# Mutations in a minibinder against a Sphingopyxis nuclease

The target was a nuclease from Sphingopyxis.

Target sequence: MRDSVEAQRSDCSRIVVHDGDTFRCGGMKVRLVAASGPVDAPEFDTSPRCEADRDGWCDQDLAERARNWLDDMLSGGPVQLNCTGSDRYGRALCRASVNGRDAGDALVAEGFAKIEDRWR

Starting binder sequence: MNAEEAMAKLAELGLEENFWEIWDYYNGAMPIKSRFSPEEYEFYSKIVFALFAEDDEELERLLQ

In silico complex, binder last:
Amino acid sequence: MRDSVEAQRSDCSRIVVHDGDTFRCGGMKVRLVAASGPVDAPEFDTSPRCEADRDGWCDQDLAERARNWLDDMLSGGPVQLNCTGSDRYGRALCRASVNGRDAGDALVAEGFAKIEDRWR
Amino acid sequence: MNAEEAMAKLAELGLEENFWEIWDYYNGAMPIKSRFSPEEYEFYSKIVFALFAEDDEELERLLQ
Repeated sequence: MRDSVEAQRSDCSRIVVHDGDTFRCGGMKVRLVAASGPVDAPEFDTSPRCEADRDGWCDQDLAERARNWLDDMLSGGPVQLNCTGSDRYGRALCRASVNGRDAGDALVAEGFAKIEDRWR
Repeated sequence: MNAEEAMAKLAELGLEENFWEIWDYYNGAMPIKSRFSPEEYEFYSKIVFALFAEDDEELERLLQ
């Protein structure tokens, strides 16, 4: 029988990018995954991980740039998703590509994200 | 109560969309558009912070 989460969503007709590693595809919240695992984008100043005594990757300007870069890329054509599970918050863990280019891999290569620490 | 159980509870209570709006403010600097009372804002904010801290006892306290 079909063995897991329905993987392909070529009909993301409405996309809202929240940050460099998260977007909505219609009503589905997606946590972006690269080839090596989920990606982490820089945190906005509002993040709980950016309280004064925390050591997060806190960079408001880079966080905005990562979000804008991802938004531009996902606006370049139909988005193809391959989703293979969910994270602990229930967000779908998906590879995403546009015109044959993987968004997660691209963000990492451009320096807008890195592979989540517990996957390295 | 762990994060997965907390999210399931929010969904059961019909609070998930409000929670995500507050989550998106903290995690993506997205503007808050809904009209939250101070008590509602504090409730959702405490859940967001408890999830980041992995504070299972606080999640239990907030969602019991």

All structures and binding changes described here were computed, and none was checked by experiment.

## 1. F to D at position 52

With F to D at position 52, the predicted interaction with the target was essentially unaffected. In the binder's third helix, F52 had rested against target P48 and R49. The aspartate kept those contacts and added salt bridges to target R49 and R54. Elsewhere, binder W23 met target R91, and the backbone of binder L51 hydrogen-bonded to target R88. These gains did not explain the tie, and the starting design remained the template.

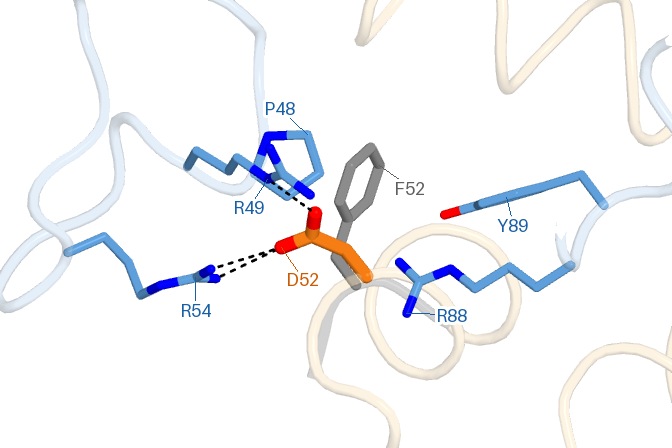
F to D at position 52 near target P48, R49 and R54, with the old side chain in gray, the new one in orange and target residues in blue. Only one of the repeated predictions is pictured each time, with dashes for its possible hydrogen bonds; a bond that most other predictions lack is treated as absent in the text.

## 2. M to V at position 7

The mutant with M to V at position 7 was predicted to bind less avidly than the template. M7, in the binder's first helix, had leaned on target Y89, and the mutant could not be placed reliably on the target. A short, branched valine may have lacked the reach to cover that ring. Methionine was kept.

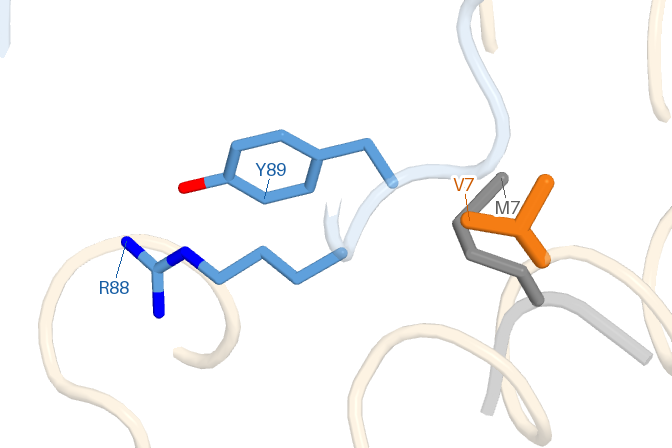
M to V at position 7, beside target R88 and Y89.

## 3. A to L at position 29

Against the template, A to L at position 29 lost heavily on predicted binding. A29 lay in the loop after the binder's second helix, with its methyl group against target F44. No dependable model of the complex emerged with leucine, perhaps because the site had little room for a larger side chain. The mutation was dropped.

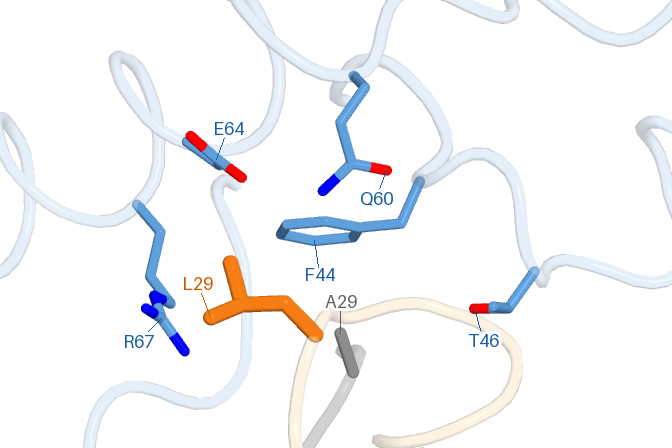
A to L at position 29, with target F44, T46 and R67.

## 4. N to L at position 27

The modelled interaction neither benefited nor suffered from N to L at position 27. N27, in the binder's second helix, had only grazed target D19, E43, F44 and S47. Leucine brushed the same residues and target P48 without settling against any of them. Added hydrophobicity apparently offered little without close packing, and the template stayed as it was.

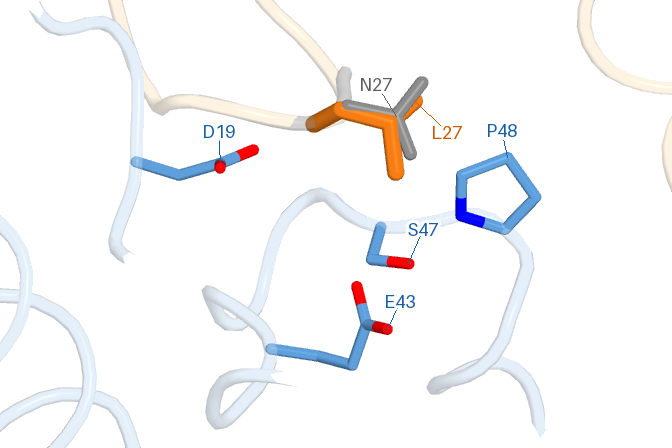
N to L at position 27, among target D19, E43, S47 and P48.

## 5. G to S at position 28

The mutant with G to S at position 28 was expected to bind more avidly than the template. At the end of the binder's second helix, glycine had offered only a backbone hydrogen bond to target R67. Serine preserved it, fitted against target H18 and D19, and hydrogen-bonded to D19. A small hydroxyl-bearing side chain suits a nearby carboxylate, and this probably outweighed the loss of packing between binder D24 and target H18. This mutant became the template.

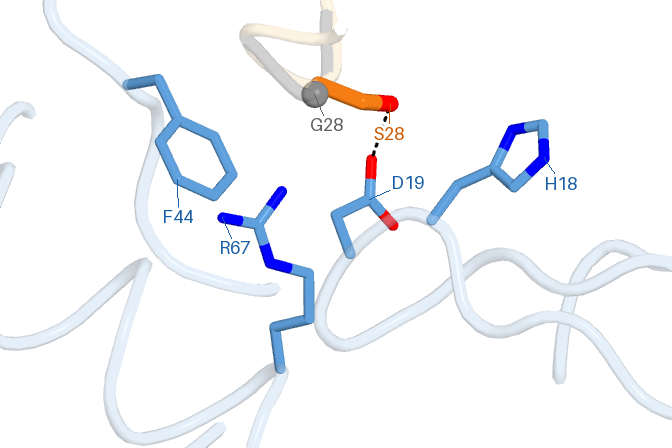
G to S at position 28, with target H18, D19, F44 and R67.

## 6. L to I at position 51

Compared with the new template, L to I at position 51 lost on predicted binding. Either side chain lay against target Y89 from the binder's third helix, so the contacts did not account for the difference. Isoleucine branches closer to the backbone, which may have suited the helix or the tyrosine surface less well. Leucine stayed.

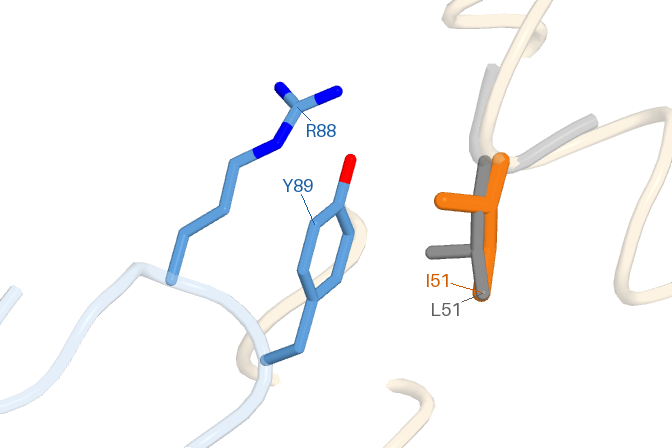
L to I at position 51, next to target R88 and Y89.

## 7. A to T at position 29

The computed interaction suffered with A to T at position 29. Threonine maintained the binder loop's contact with target F44 and added a hydrogen bond to target R67. However, binder S28 lost its packing and hydrogen bond with target D19, and packing against target T46 passed from binder Y25 to Y26. The larger residue seemed to gain its bond at its neighbors' expense, and it was not kept.

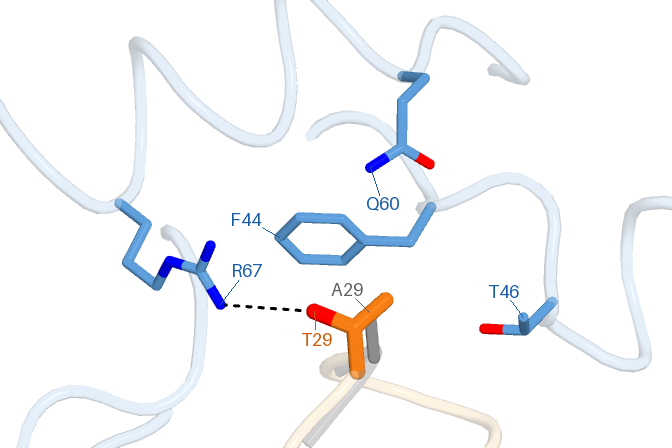
A to T at position 29, near target F44, T46 and R67.

## 8. F to D at position 52, with S28 present

On the template carrying S28, F to D at position 52 was predicted to give more avid binding. As before, the aspartate retained phenylalanine's contacts with target P48 and R49 and formed salt bridges to target R49 and R54. A negative charge plausibly suited these arginines better than an aromatic ring did. The same mutation had only tied when the binder had G28, so its value appeared to depend on the background, although its own contacts did not show why. The template now carried S28 and D52.

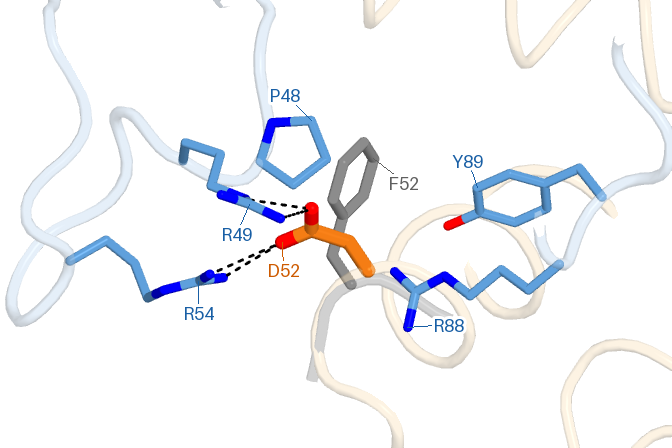
F to D at position 52, with target P48, R49, R54, R88 and Y89.

## 9. R to P at position 35

Against the template, R to P at position 35 lost by a wide margin on modelled binding. R35 sat in a binder loop and had no lasting contact with the target, yet the mutant's placement became uncertain. Proline restricts the backbone and removes its amide hydrogen, so it may have distorted the connection between the second and third helices. Arginine was retained.

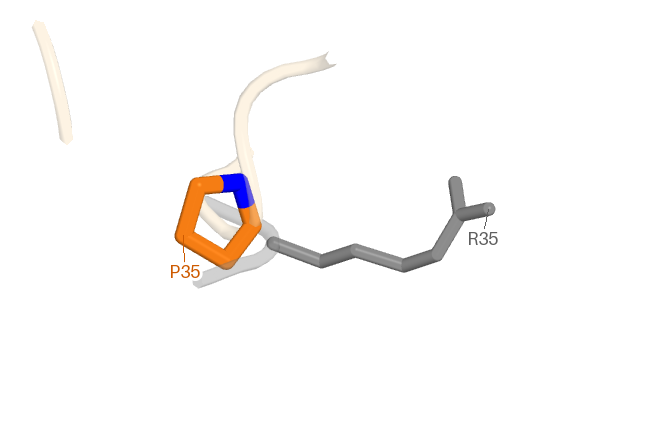
R to P at position 35, with the mutant laid onto the template's pose and no target residue close enough to draw.

## 10. S to R at position 28

The predicted interaction suffered badly with S to R at position 28. Binder S28 had nestled against target H18 and D19, hydrogen-bonding to D19 and, through its backbone, to target R67. With arginine, no trustworthy bound arrangement was found. Its charge might have complemented D19, but its long side chain was probably too large for the space. The template kept serine.

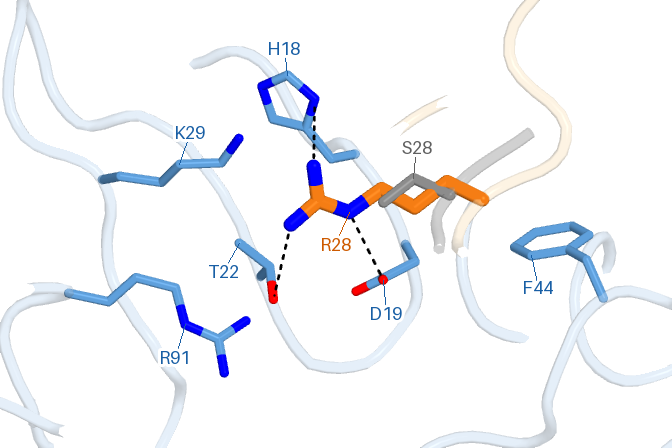
S to R at position 28, among target H18, D19, T22, K29 and R91.

## 11. A to Y at position 3

The mutant with A to Y at position 3 was expected to bind far less avidly than the template. A3, early in the binder's first helix, had sat against target R88. The mutant's position on the target was too uncertain to assign contacts, but a tyrosine ring could have crowded a spot where a methyl group fitted. The mutation was discarded.

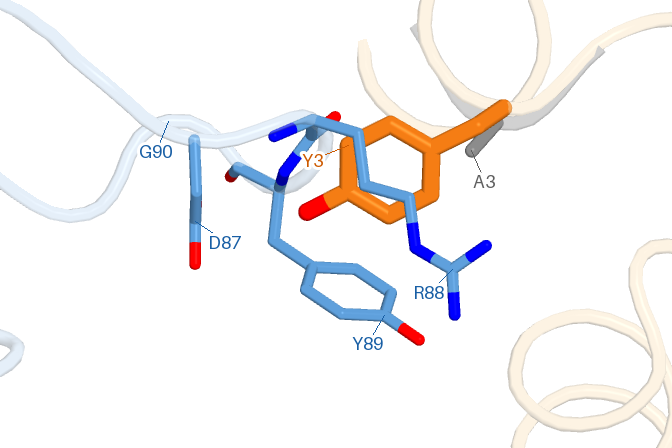
A to Y at position 3, laid onto the template's pose near target D87, R88, Y89 and G90.

## 12. N to F at position 27

Against the template, N to F at position 27 won on predicted binding. Asparagine had merely skimmed target D19, F44, S47 and P48, whereas phenylalanine pressed against target P48 and R49. Binder Y26 also gained contact with P48, while binder D52 left it and binder F49 parted from target E51. A flat ring can lie along proline and arginine side chains, which may have provided the packing that leucine missed, though leucine was tried on an earlier template. F27 was carried forward with S28 and D52.

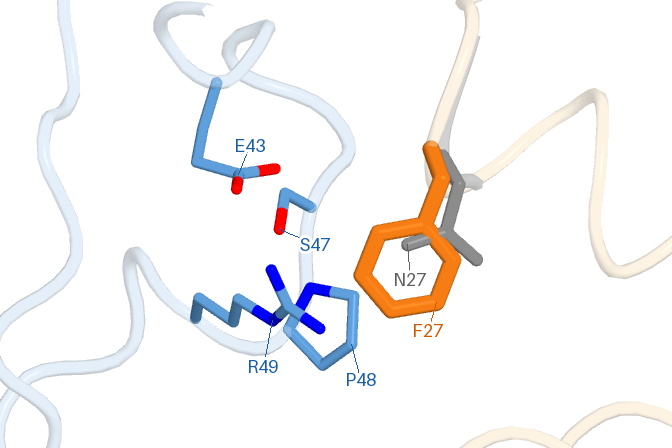
N to F at position 27, with target E43, S47, P48 and R49.

## 13. F to Y at position 27

The modelled interaction suffered from F to Y at position 27. Tyrosine still lay against target P48 and R49, but binder D52 traded its packing against R49 for P48, and binder F49 again touched target E51. The added hydroxyl may have been awkward to bury or may have nudged the nearby residues. Phenylalanine remained in the template.

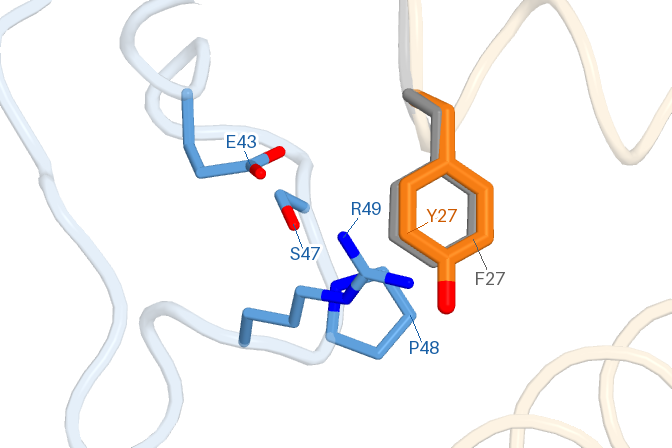
F to Y at position 27, beside target E43, S47, P48 and R49.

## 14. D to Q at position 52

The mutant with D to Q at position 52 was computed to bind much less avidly than the template. Glutamine stayed against target R49 and hydrogen-bonded to it, but the aspartate's salt bridges to target R49 and R54 were gone. A neutral amide seemed a poor substitute for a carboxylate at this positively charged patch. Aspartate was kept.

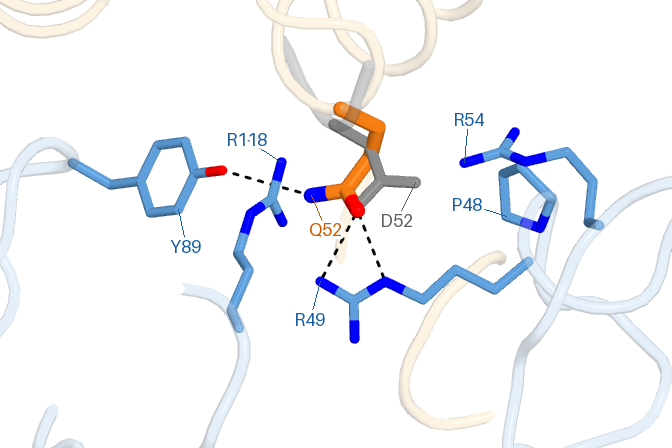
D to Q at position 52, near target P48, R49 and R54.

## 15. S to Y at position 28

Next to the template, S to Y at position 28 lost heavily on predicted binding. Tyrosine preserved the packing against target H18 and D19 and the backbone bond to target R67. It also reached target T22 and hydrogen-bonded to target R91, but gave up serine's hydrogen bond to D19. Together with the arginine result, this suggested that a compact fit mattered more here than extra reach. The template was unchanged.

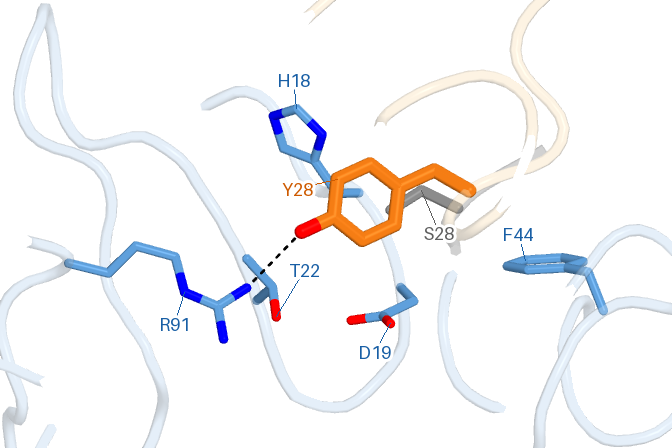
S to Y at position 28, among target H18, D19, T22, F44 and R91.

## 16. A to P at position 29

The computed interaction was weakened by A to P at position 29. Proline still touched target F44, and binder F49 regained target E51. However, binder Y25 lost its packing and backbone hydrogen bond with target T46, and binder S28 no longer rested against target D19. As with threonine, replacing alanine appeared to unsettle the end of the second helix. Alanine stayed.

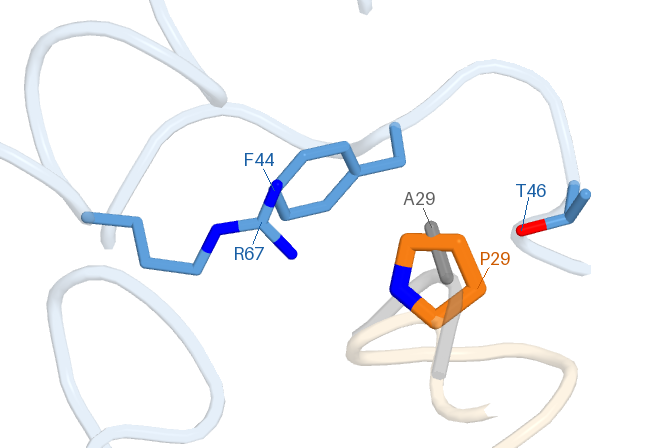
A to P at position 29, with target F44, T46 and R67.

## 17. D to Y at position 52

The mutant with D to Y at position 52 was predicted to bind far less avidly than the template. Tyrosine spread across target P48, R49 and R54, but could not reproduce the aspartate's salt bridges to the arginines. Broader packing apparently did not compensate for the missing charge, and the mutation was dropped.

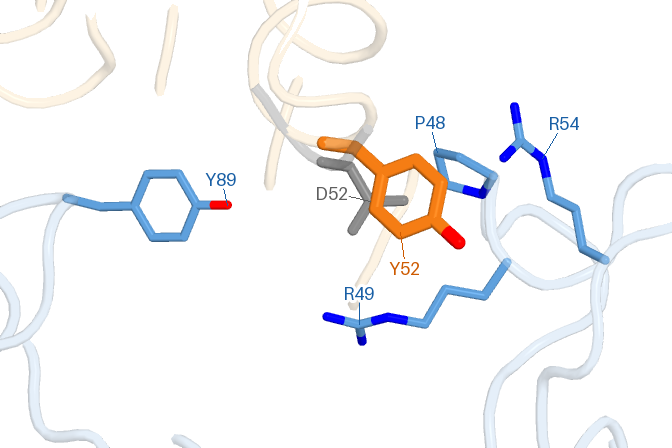
D to Y at position 52, beside target P48, R49, R54 and Y89.

## 18. D to E at position 52

Against the template, D to E at position 52 fell far behind on modelled binding. Glutamate held the packing and salt bridge with target R49 but lost the bridge to target R54, while binder F49 picked up target E51. Since the charge was unchanged, the extra methylene probably put the carboxylate where it could not serve R49 and R54 together. The template retained D52.

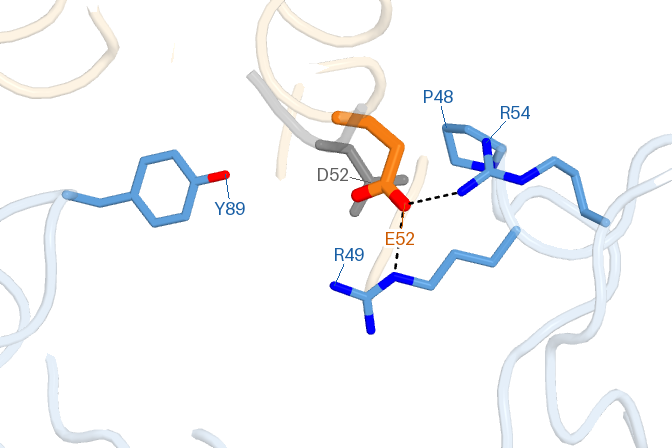
D to E at position 52, with target P48, R49, R54 and Y89.

## The final design

The best design carried G to S at position 28, F to D at position 52 and N to F at position 27. It was predicted to bind far better than the starting binder, and its interface was modelled with confidence.

Final binder sequence: MNAEEAMAKLAELGLEENFWEIWDYYFSAMPIKSRFSPEEYEFYSKIVFALDAEDDEELERLLQ

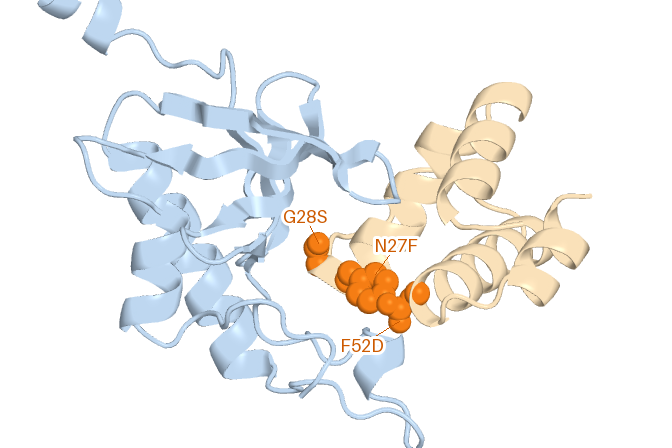
The whole final complex, with the target in pale blue, the binder in pale orange and the side chains that differ from the start as orange spheres.

## What the predictions favored

Much of the modelled interface ran along the binder's second helix. There, W20 lay against target K29, Y89 and R91, D24 hydrogen-bonded to target H18, and the backbones of Y25 and Y26 bonded to the target loop bearing T46 and S47. Binder M7, W23 and L51 also gathered around target Y89, where methionine at 7 and leucine at 51 were preferred to the beta-branched replacements tried. Binder A3, E4 and E54 met target R88, with E54 forming a salt bridge. Of these positions, only 3, 7 and 51 were mutated, so the roles of the others were inferred from contacts alone.

The predictions favored phenylalanine at binder position 27 against target P48 and R49, a small hydrogen-bonding serine at 28 beside target D19, and, once that serine was present, aspartate at 52 bridging target R49 and R54. Close relatives were not interchangeable: tyrosine at 27 weakened predicted binding, and glutamate at 52 weakened it greatly, as did neutral replacements for the aspartate.

The predictions argued against bulky residues at binder positions 3 and 28, residues larger than alanine at 29, and proline in the loop at 35. Overall, they favored side chains whose size and charge suited the site without disturbing the neighboring hydrogen bonds and salt bridges.